# Walking a Nanobody Across the DUF3806 Interface

The target is a DUF3806 domain-containing protein from *Pseudobutyrivibrio ruminis*, and the binder is a nanobody, a single antibody domain that contacts its target mainly through three loops called CDR1, CDR2 and CDR3.

Target sequence: MTYHYEDEETFRMAISQINEFLLREGYSKMDEWLKRPYYKQEDILKIKSDFEKTYDEYKLTHASEGLSDGVKFICTEIENSYDIDWEGAKKTIIYLSELLIGLMLDKIEDTYLKEGRENWIFVERNNNIKRLAHRSPATLVLNAYQHKSTNKYLIEYVKRFLSEAELEEFEENL

Starting binder sequence: EVQLVESGGGVVQPGGSLRLSCVASRIISSFSSMAWYRQTPGNQRDWLATILGSGVTLYADSVKGRFTVSRDNAKNTVYLQMNSLRPEDTALYYCRDGRNGYWGQGTLVTVSS

Computed backbone of the complex, before any changes:
């Protein structure tokens, strides 16, 4: 599998589009977290460590739950937090993104973390995923929060990773 | 609609502890996230901590390790345990519900010798 962001100009365009989207959608006071073109190496190691800790803690009380249950949990937490201001929302978005990563790696076969260009972290699956599947989970959780639409930004995202049989089971258990 | 009432503020010496309470009306859902903020004169309110409907807690870096948010759904109450207080923690403290964005009126914490 290859990233869509194979060169520096393409990556800069993608970051600009994300920033423009966030500003247009009313998050004009969002801090520089999403404007940075890179995470430092230490940030990436911390993100990996934090996601493992976050998902392990979730599993202590949800170990028997499936992919649909986990996605519904994330959607519900977003829906019950829409009116927290950006500083709180940023932490919530990071937490739920880490949980989404862990959930997908655990519940969807043949998924793995991939470091993208400029040290972005992605979940990928062996069967080659469309361009949208290469978006950062944090951006998708942010979009769900901003647009108050967990179906469009989280549920539809997860579906793109699923085979036809897996999708049928996922939708039935939603 | 939600009515939020903070209490537990007061005067404490540096290094001391206080426990704030935020009592929500019976209308607020036990699944709503609840958050704590503080404000000093002339400044915007600063987010401190959130407890999600699930009980998961999140903290601003400035208070992580010193402050603990907790929830008692039977009492419709959210708490902020503040330890190792510093003079810069002096502020008016507010709670806010995450589902609808209502604010309480605040409780004053003063940390001084």
């Amino acid at each position: 599998m290859t990233y869509h962001y194979e060169d520096e100009e393409t990556f800069r365009m993608a970051i600009s589009q994300i920033n423009e989207f966030l500003l247009r959608e009313g998050y004009s006071k969002m801090d520089e977290w999403l404007k940075r073109p890179y995470y430092k190496q230490e940030d990436i190691l911390k993100i990996k460590s934090d996601f493992e800790k976050t998902y392990d803690e979730y599993k202590l009380t949800h170990a028997s739950e499936g992919l649909s249950d986990g996605v519904k949990f994330i959607c519900t937490e977003i829906e019950n937090s829409y009116d927290i201001d950006w500083e709180g929302a940023k932490k919530t978005i990071i937490y739920l993104s880490e949980l989404l990563i862990g959930l997908m790696l655990d519940k969807i076969e043949d998924t793995y973390l991939k470091e993208g260009r400029e040290n972005w972290i992605f979940v990928e699956r062996n069967n080659n995923i469309k361009r949208l599947a290469h978006r950062s989970p944090a951006t998708l959780v942010l979009n769900a929060y901003q647009h108050k639409s967990t179906n469009k930004y989280l549920i539809e995202y997860v579906k793109r990773f699923l085979s036809e049989a897996e999708l049928e089971e996922f939708e039935e258990n939603l | 609609e939600v009515q939020l009432v903070e209490s537990g503020g007061g005067v404490v010496q540096p290094g001391g502890s206080l426990r704030l309470s935020c009592v929500a009306s019976r209308i607020i859902s036990s699944f709503s996230s609840m958050a704590w903020y503080r404000q000093t004169p002339g400044n915007q309110r600063d987010w401190l901590a959130t407890i999600l409907g699930s009980g998961v807690t999140l903290y601003a870096d400035s208070v992580k390790g010193r402050f603990t948010v907790s929830r008692d759904n039977a009492k419709n109450t959210v708490y902020l345990q503040m330890n190792s207080l510093r003079p810069e923690d002096t502020a008016l403290y507010y709670c806010r519900d995450g589902r609808n964005g209502y604010w309480g009126q605040g409780t004053l914490v003063t940390v001084s010798s």

Residues are numbered sequentially along each chain. The structures and the effects of every change described here were computed, not measured in an experiment.

## CDR3 arginines and the CDR2 turn

The first mutant carried R99S, a substitution in CDR3. According to the prediction, R99S made the binder much worse at holding the target. In the starting design, binder R99 sat at the edge of the interface, in slight contact with target residues N80 and D83. Serine is shorter and uncharged, and with it the modelling gave no trustworthy placement of the binder, so the new contacts cannot be read. A plausible reason for the drop is the loss of a positive charge near the acidic D83. The starting design remained the running best.

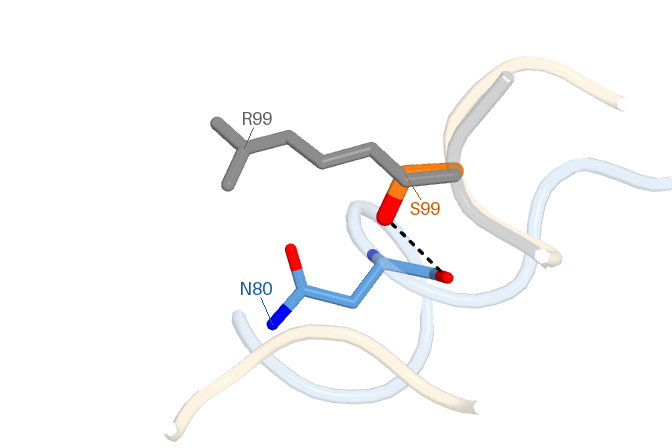
Close-up of R99S beside target residue N80, with the old side chain in gray, the new one in orange and the target in blue. In every panel, a dashed line is a polar contact in that particular model; the discussion ignores those that don't recur across predictions.

The next mutant, again built on the starting design, carried R96Y, also in CDR3. The predicted consequence of R96Y was strongly weakened binding. The side chain of R96 had hydrogen-bonded to the backbone of target D83, in a loop that also holds the acidic D85. Tyrosine can form hydrogen bonds too, but it carries no positive charge, which probably suits this acidic stretch less well. No reliable pose emerged for the mutant, so what Y96 would touch is unknown. The substitution was not kept.

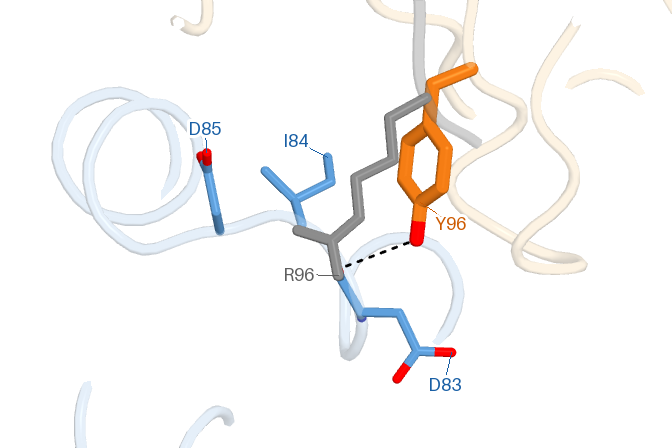
Close-up of R96Y with target residues D83, I84 and D85.

G53D moved the walk to CDR2, where G53 sits in a tight turn facing a target helix. If the binder took on G53D, its engagement with the target would likely be severely impaired. In the running best, the backbone of G53 hydrogen-bonded to target E77. Aspartate placed a negative side chain beside that negative glutamate, and repulsion between the two is a reasonable inference for the loss. The model could not settle on how this mutant would dock, so the fate of the backbone bond is unclear. Glycine stayed.

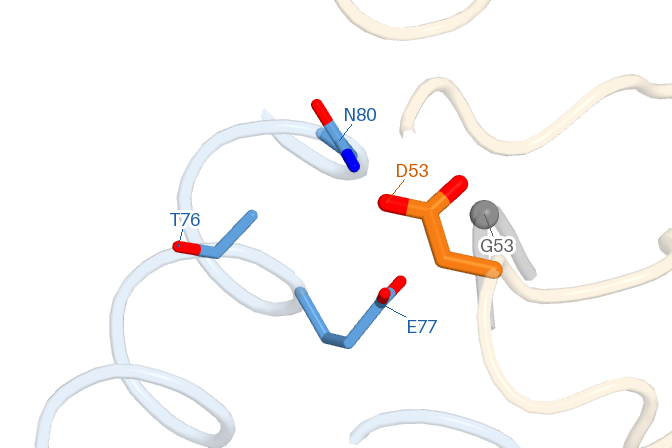
Close-up of G53D with target residues T76, E77 and N80.

R99E returned to the CDR3 position already seen with serine, this time reversing the charge instead of removing it. The computed binding call for R99E was weakened relative to the running best, and by a large amount. R99 made only light contact with target N80 and D83, yet this was the second replacement there to be predicted so harmful. Both replacements removed the positive charge, and glutamate added a negative one near D83, which would be expected to repel it. Here too the docked arrangement was uncertain, and the starting design carried on unchanged.

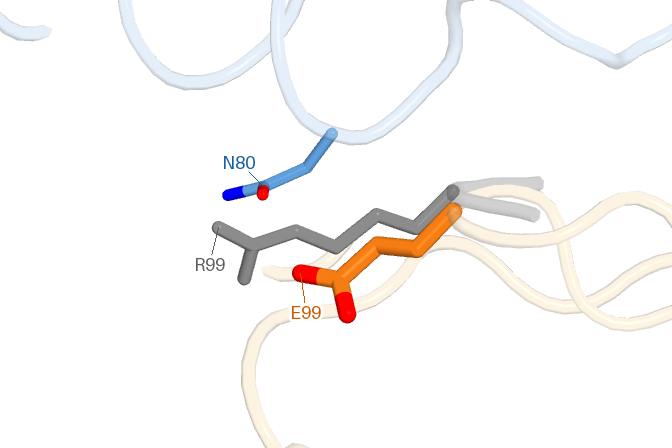
Close-up of R99E, laid onto the earlier design's pose, with target residue N80.

## The floor of CDR2 and the CDR1 serine

L52 lies in CDR2, just before the glycine turn. Variant L52P, scored against the target, showed a large predicted loss in affinity. The leucine had packed against target E77 and Y95, laying a greasy side chain along the helix. Proline is also nonpolar, but its ring is smaller and restricts the backbone, so it may neither fill the same space nor let the loop keep its shape. With no dependable pose for the mutant, that remains an inference. Leucine was retained.

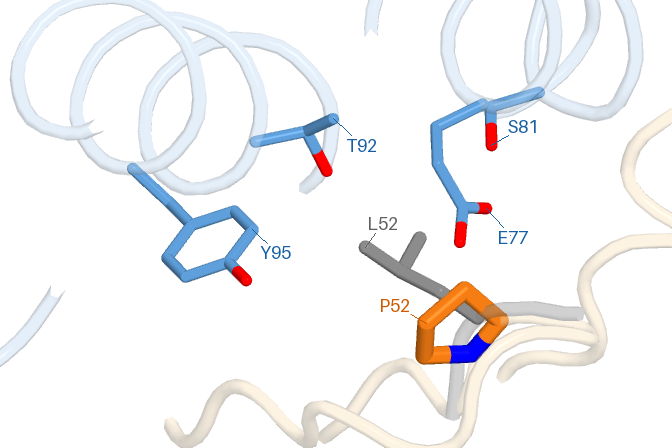
Close-up of L52P, laid onto the earlier design's pose, with target residues E77, S81, T92 and Y95.

L52K tested the same position with a long, charged side chain. According to the prediction, L52K made the binder much worse at holding the target. On paper, lysine's positive charge might have paired with target E77, so the result is instructive: any such attraction was not enough. The likelier explanation is that lysine gave up leucine's compact nonpolar packing against E77 and Y95. The mutant's placement was again too uncertain to show what the lysine did instead. The running best was still the starting design.

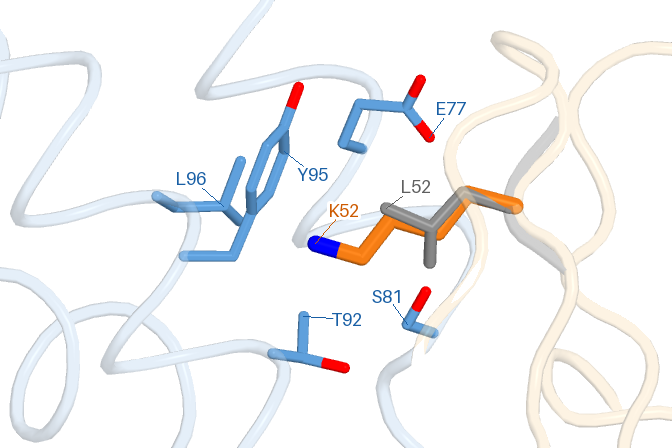
Close-up of L52K, laid onto the earlier design's pose, with target residues E77, S81, T92, Y95 and L96.

S33H took the walk to CDR1. The predicted consequence of S33H was strongly weakened binding. Serine 33 was busy for such a small residue: its backbone paired with the backbone of target N80, while its side chain hydrogen-bonded to the N80 backbone and to S81. Histidine can hydrogen-bond as well, but it is much bulkier, and a spot this close to the target's own backbone may have no room for it. The model offered no clear docked position for the mutant, and serine was kept.

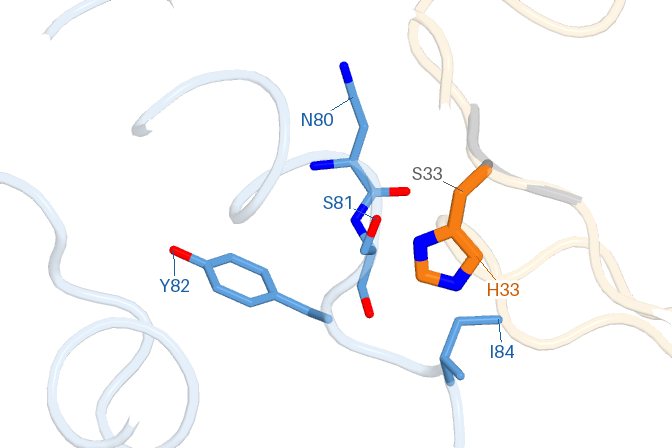
Close-up of S33H, laid onto the earlier design's pose, with target residues N80, S81, Y82 and I84.

T50R sits at the start of CDR2, near the middle of the interface. If the binder took on T50R, its engagement with the target would likely be impaired, a plain loss and not one of the largest. Threonine 50 had only grazed target I84, so there was little contact to lose. The trouble more likely came from what was added, a long charged side chain in a space that had held a small one. The pose was not reliable enough to show where the arginine went, and the substitution was dropped.

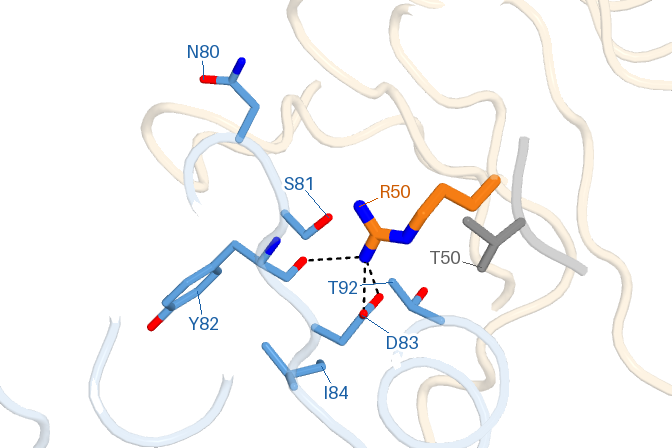
Close-up of T50R with target residues N80, S81, Y82, D83, I84 and T92.

## CDR2 beside Y95

V56H lies on the far side of the CDR2 turn, opposite target Y95. The computed binding call for V56H was improved relative to the running best, by a large margin. Valine 56 had packed on Y95, and histidine 56 did the same, so the list of contacts barely explains the size of the gain. One inference is that histidine's flat aromatic ring makes a better partner for the tyrosine ring than valine's small branched side chain does. V56H was carried forward, and the starting design plus V56H became the running best.

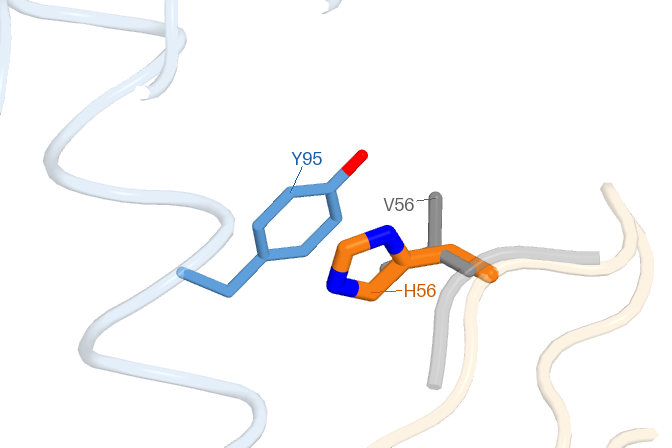
Close-up of V56H with target residue Y95.

S54H was tried on that new background, two residues earlier in the same loop. Variant S54H, scored against the target, showed essentially no predicted change in affinity. Serine 54 packed on target F73 and hydrogen-bonded to E77 through both its backbone and its side chain. Histidine kept those interactions and added packing on E77 and Y95 and a hydrogen bond to Y95. The contacts do not explain why these additions brought no benefit, which is a useful reminder that a longer contact list need not mean tighter predicted binding. Serine stayed in the running best.

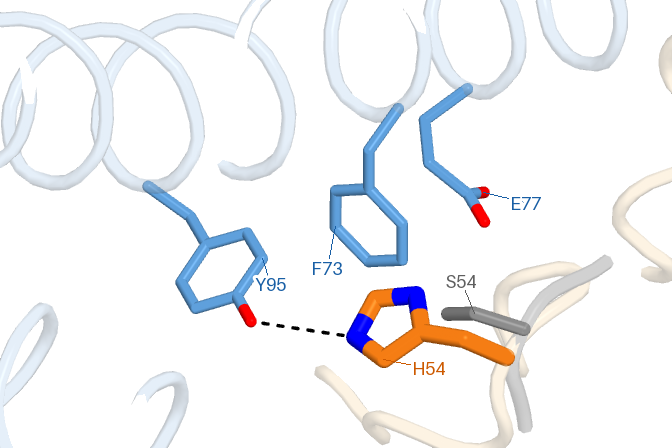
Close-up of S54H with target residues F73, E77 and Y95.

## The tip of CDR3 and the centre of the interface

G98N changed the tip of CDR3. According to the prediction, G98N made the binder better at holding the target, a plain gain. Glycine 98 has no side chain and met the target through backbone pairing with D83. Asparagine kept that pairing, extended it to I84, and packed on S81 and I84. Elsewhere, binder R96 formed a salt bridge with D83 and Y37 packed on E87, while S33 lost its side-chain hydrogen bond to the N80 backbone and D46 came close to E87, two negative charges side by side. The added side-chain packing probably helped. G98N joined V56H in the running best.

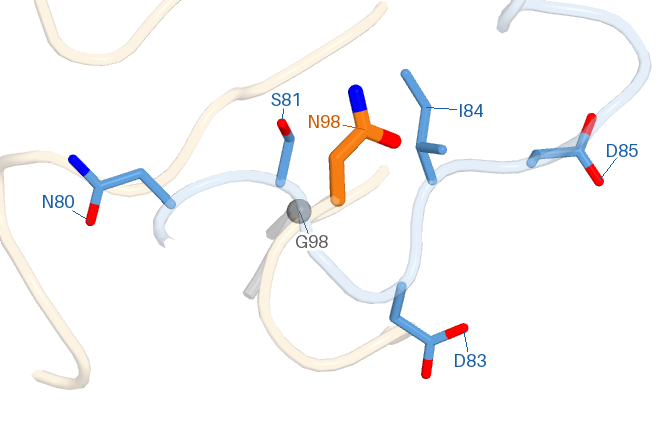
Close-up of G98N with target residues N80, S81, D83, I84 and D85.

T50R was then repeated on this improved background. The predicted consequence of T50R was strongly weakened binding, a larger drop than it had shown on the starting design. Threonine 50 now touched target G88 and T92 only lightly. As before, the bulk and charge of arginine are the likeliest problem, and again no confident arrangement was found for the mutant. Two different backgrounds gave the same direction of effect, and the threonine remained.

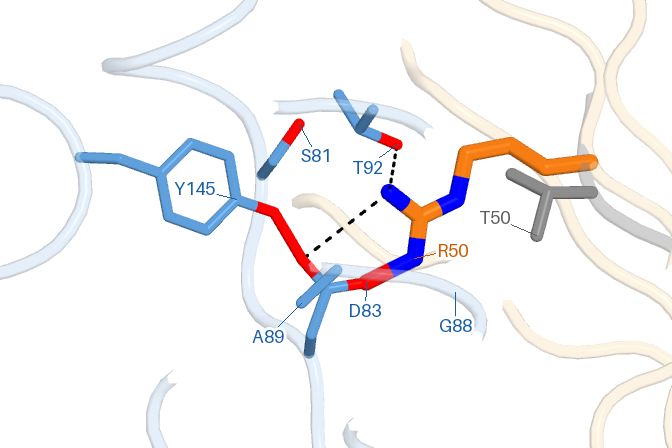
Close-up of T50R with target residues S81, D83, G88, A89, T92 and Y145.

N98R revisited the newly placed asparagine. If the binder took on N98R, its engagement with the target would likely be severely impaired. The arginine gained a hydrogen bond to target T92, but the whole binder shifted. The packing on S81 and I84 and the backbone pairing with D83 and I84 disappeared, as did the hydrogen bond from R96 to the D83 backbone. A positive charge might seem welcome near D83, so the side chain's length may be what spoiled the fit. Asparagine was kept.

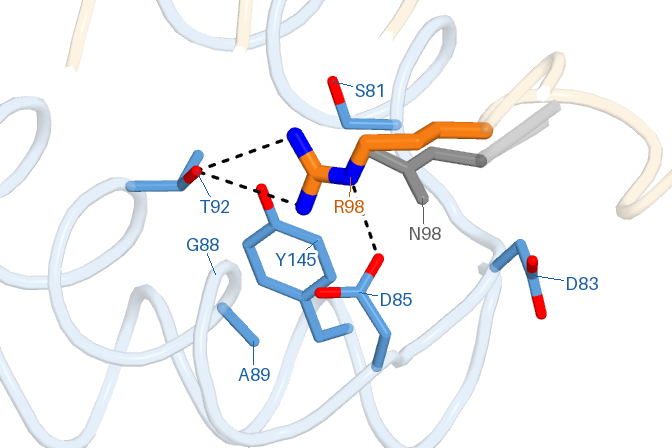
Close-up of N98R with target residues S81, D83, D85, G88, A89, T92 and Y145.

S33R returned to CDR1. The computed binding call for S33R was weakened relative to the running best, by a large amount. In this background S33 paired through its backbone with target N80 and packed on S81. Arginine, like the histidine tried earlier, is far larger than serine, and crowding would account for both results. The mutant had no dependable pose to confirm it. The running best was unchanged.

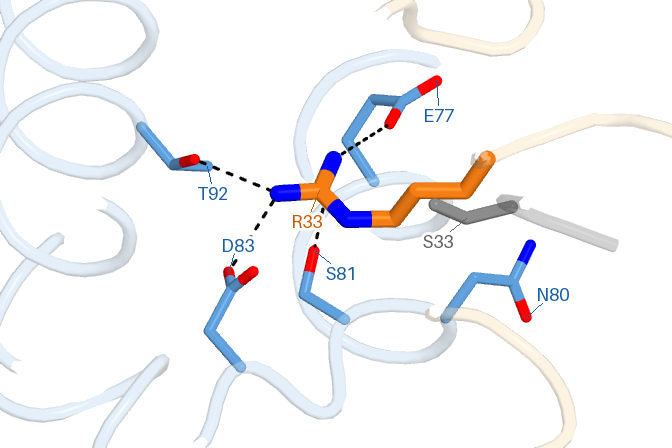
Close-up of S33R with target residues E77, N80, S81, D83 and T92.

H56P replaced the histidine that had been carried forward in CDR2. Variant H56P, scored against the target, showed a large predicted loss in affinity. Proline still packed on target Y95, but it has no aromatic ring, and this fits the earlier gain from valine to histidine. Farther away, the packing of Y37 on E87 was lost, and D46 no longer sat close to E87. Histidine stayed.

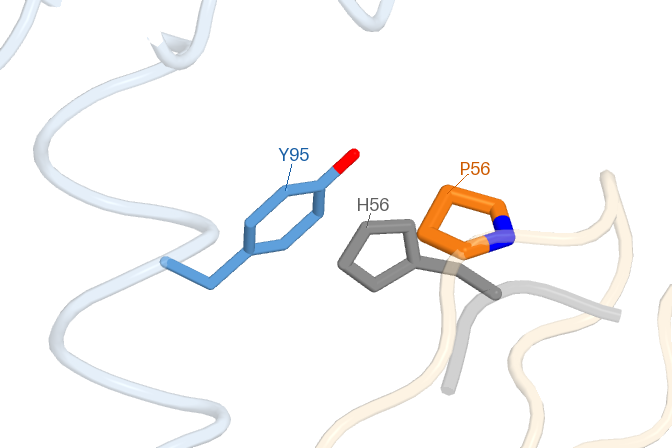
Close-up of H56P with target residue Y95.

R99Y tried a large aromatic residue at the CDR3 arginine. According to the prediction, R99Y made the binder much worse at holding the target. In the running best, R99 both packed on target N80 and hydrogen-bonded to it. Tyrosine packed on N80 and E79 but lost the hydrogen bond, and R96 lost its salt bridge with D83. Serine, glutamate and tyrosine share one feature, the absence of arginine's positive charge, which is the simplest inference covering all three results. R99 was kept.

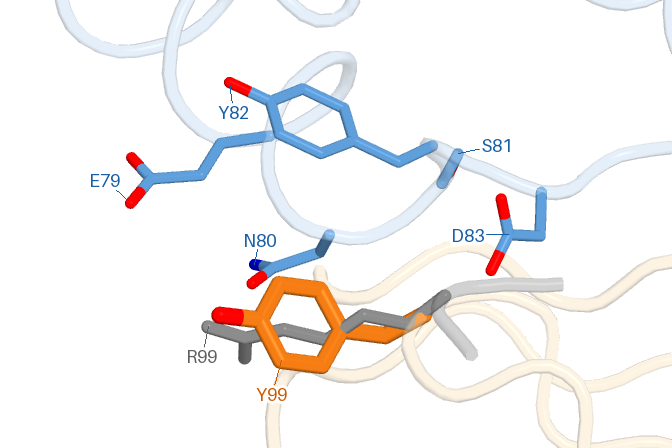
Close-up of R99Y with target residues E79, N80, S81, Y82 and D83.

The overall best design was therefore the starting nanobody with V56H + G98N, predicted to bind far better than the start.

Final binder sequence: EVQLVESGGGVVQPGGSLRLSCVASRIISSFSSMAWYRQTPGNQRDWLATILGSGHTLYADSVKGRFTVSRDNAKNTVYLQMNSLRPEDTALYYCRDNRNGYWGQGTLVTVSS

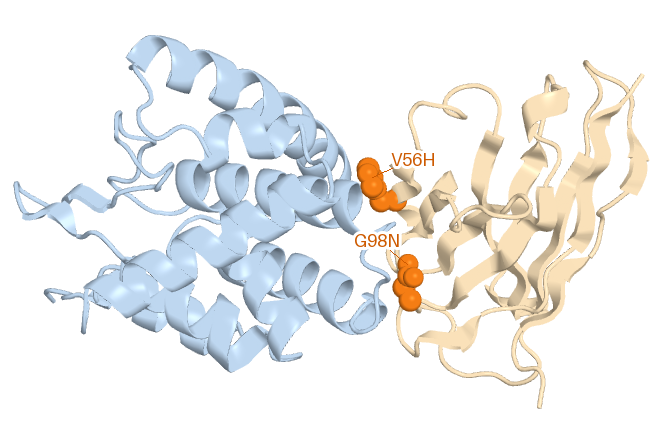
The whole final complex, with the target in pale blue, the binder in pale orange and the side chains that differ from the start as orange spheres.

## What this target wants from a binder

The predictions favor a binder that presents positive charge to the acidic loop around target D83 and D85. R96 and R99 in CDR3 appear to do this, and no replacement tried at either position was tolerated. Between them, position 98 favors a modest polar side chain: asparagine was predicted better than glycine, while arginine displaced the binder.

Along the helix, the predictions favor leucine at position 52, against E77 and Y95, and an aromatic histidine at position 56, against Y95. G53 is best left without a side chain, at least without a negative one so close to E77. Position 54 looks more forgiving, since serine and histidine scored about alike.

Near N80 and S81, S33 should stay small, and T50 should not become arginine. Y37, W47, L58 and D61 also contact the target, but none was varied, so their importance is untested. The closeness of D46 to E87, both negative, is a possible weak point that no mutant addressed directly.

The broad advice is to match charge to the acidic loop, keep nonpolar and aromatic packing on the helix, and avoid bulk where the two backbones meet.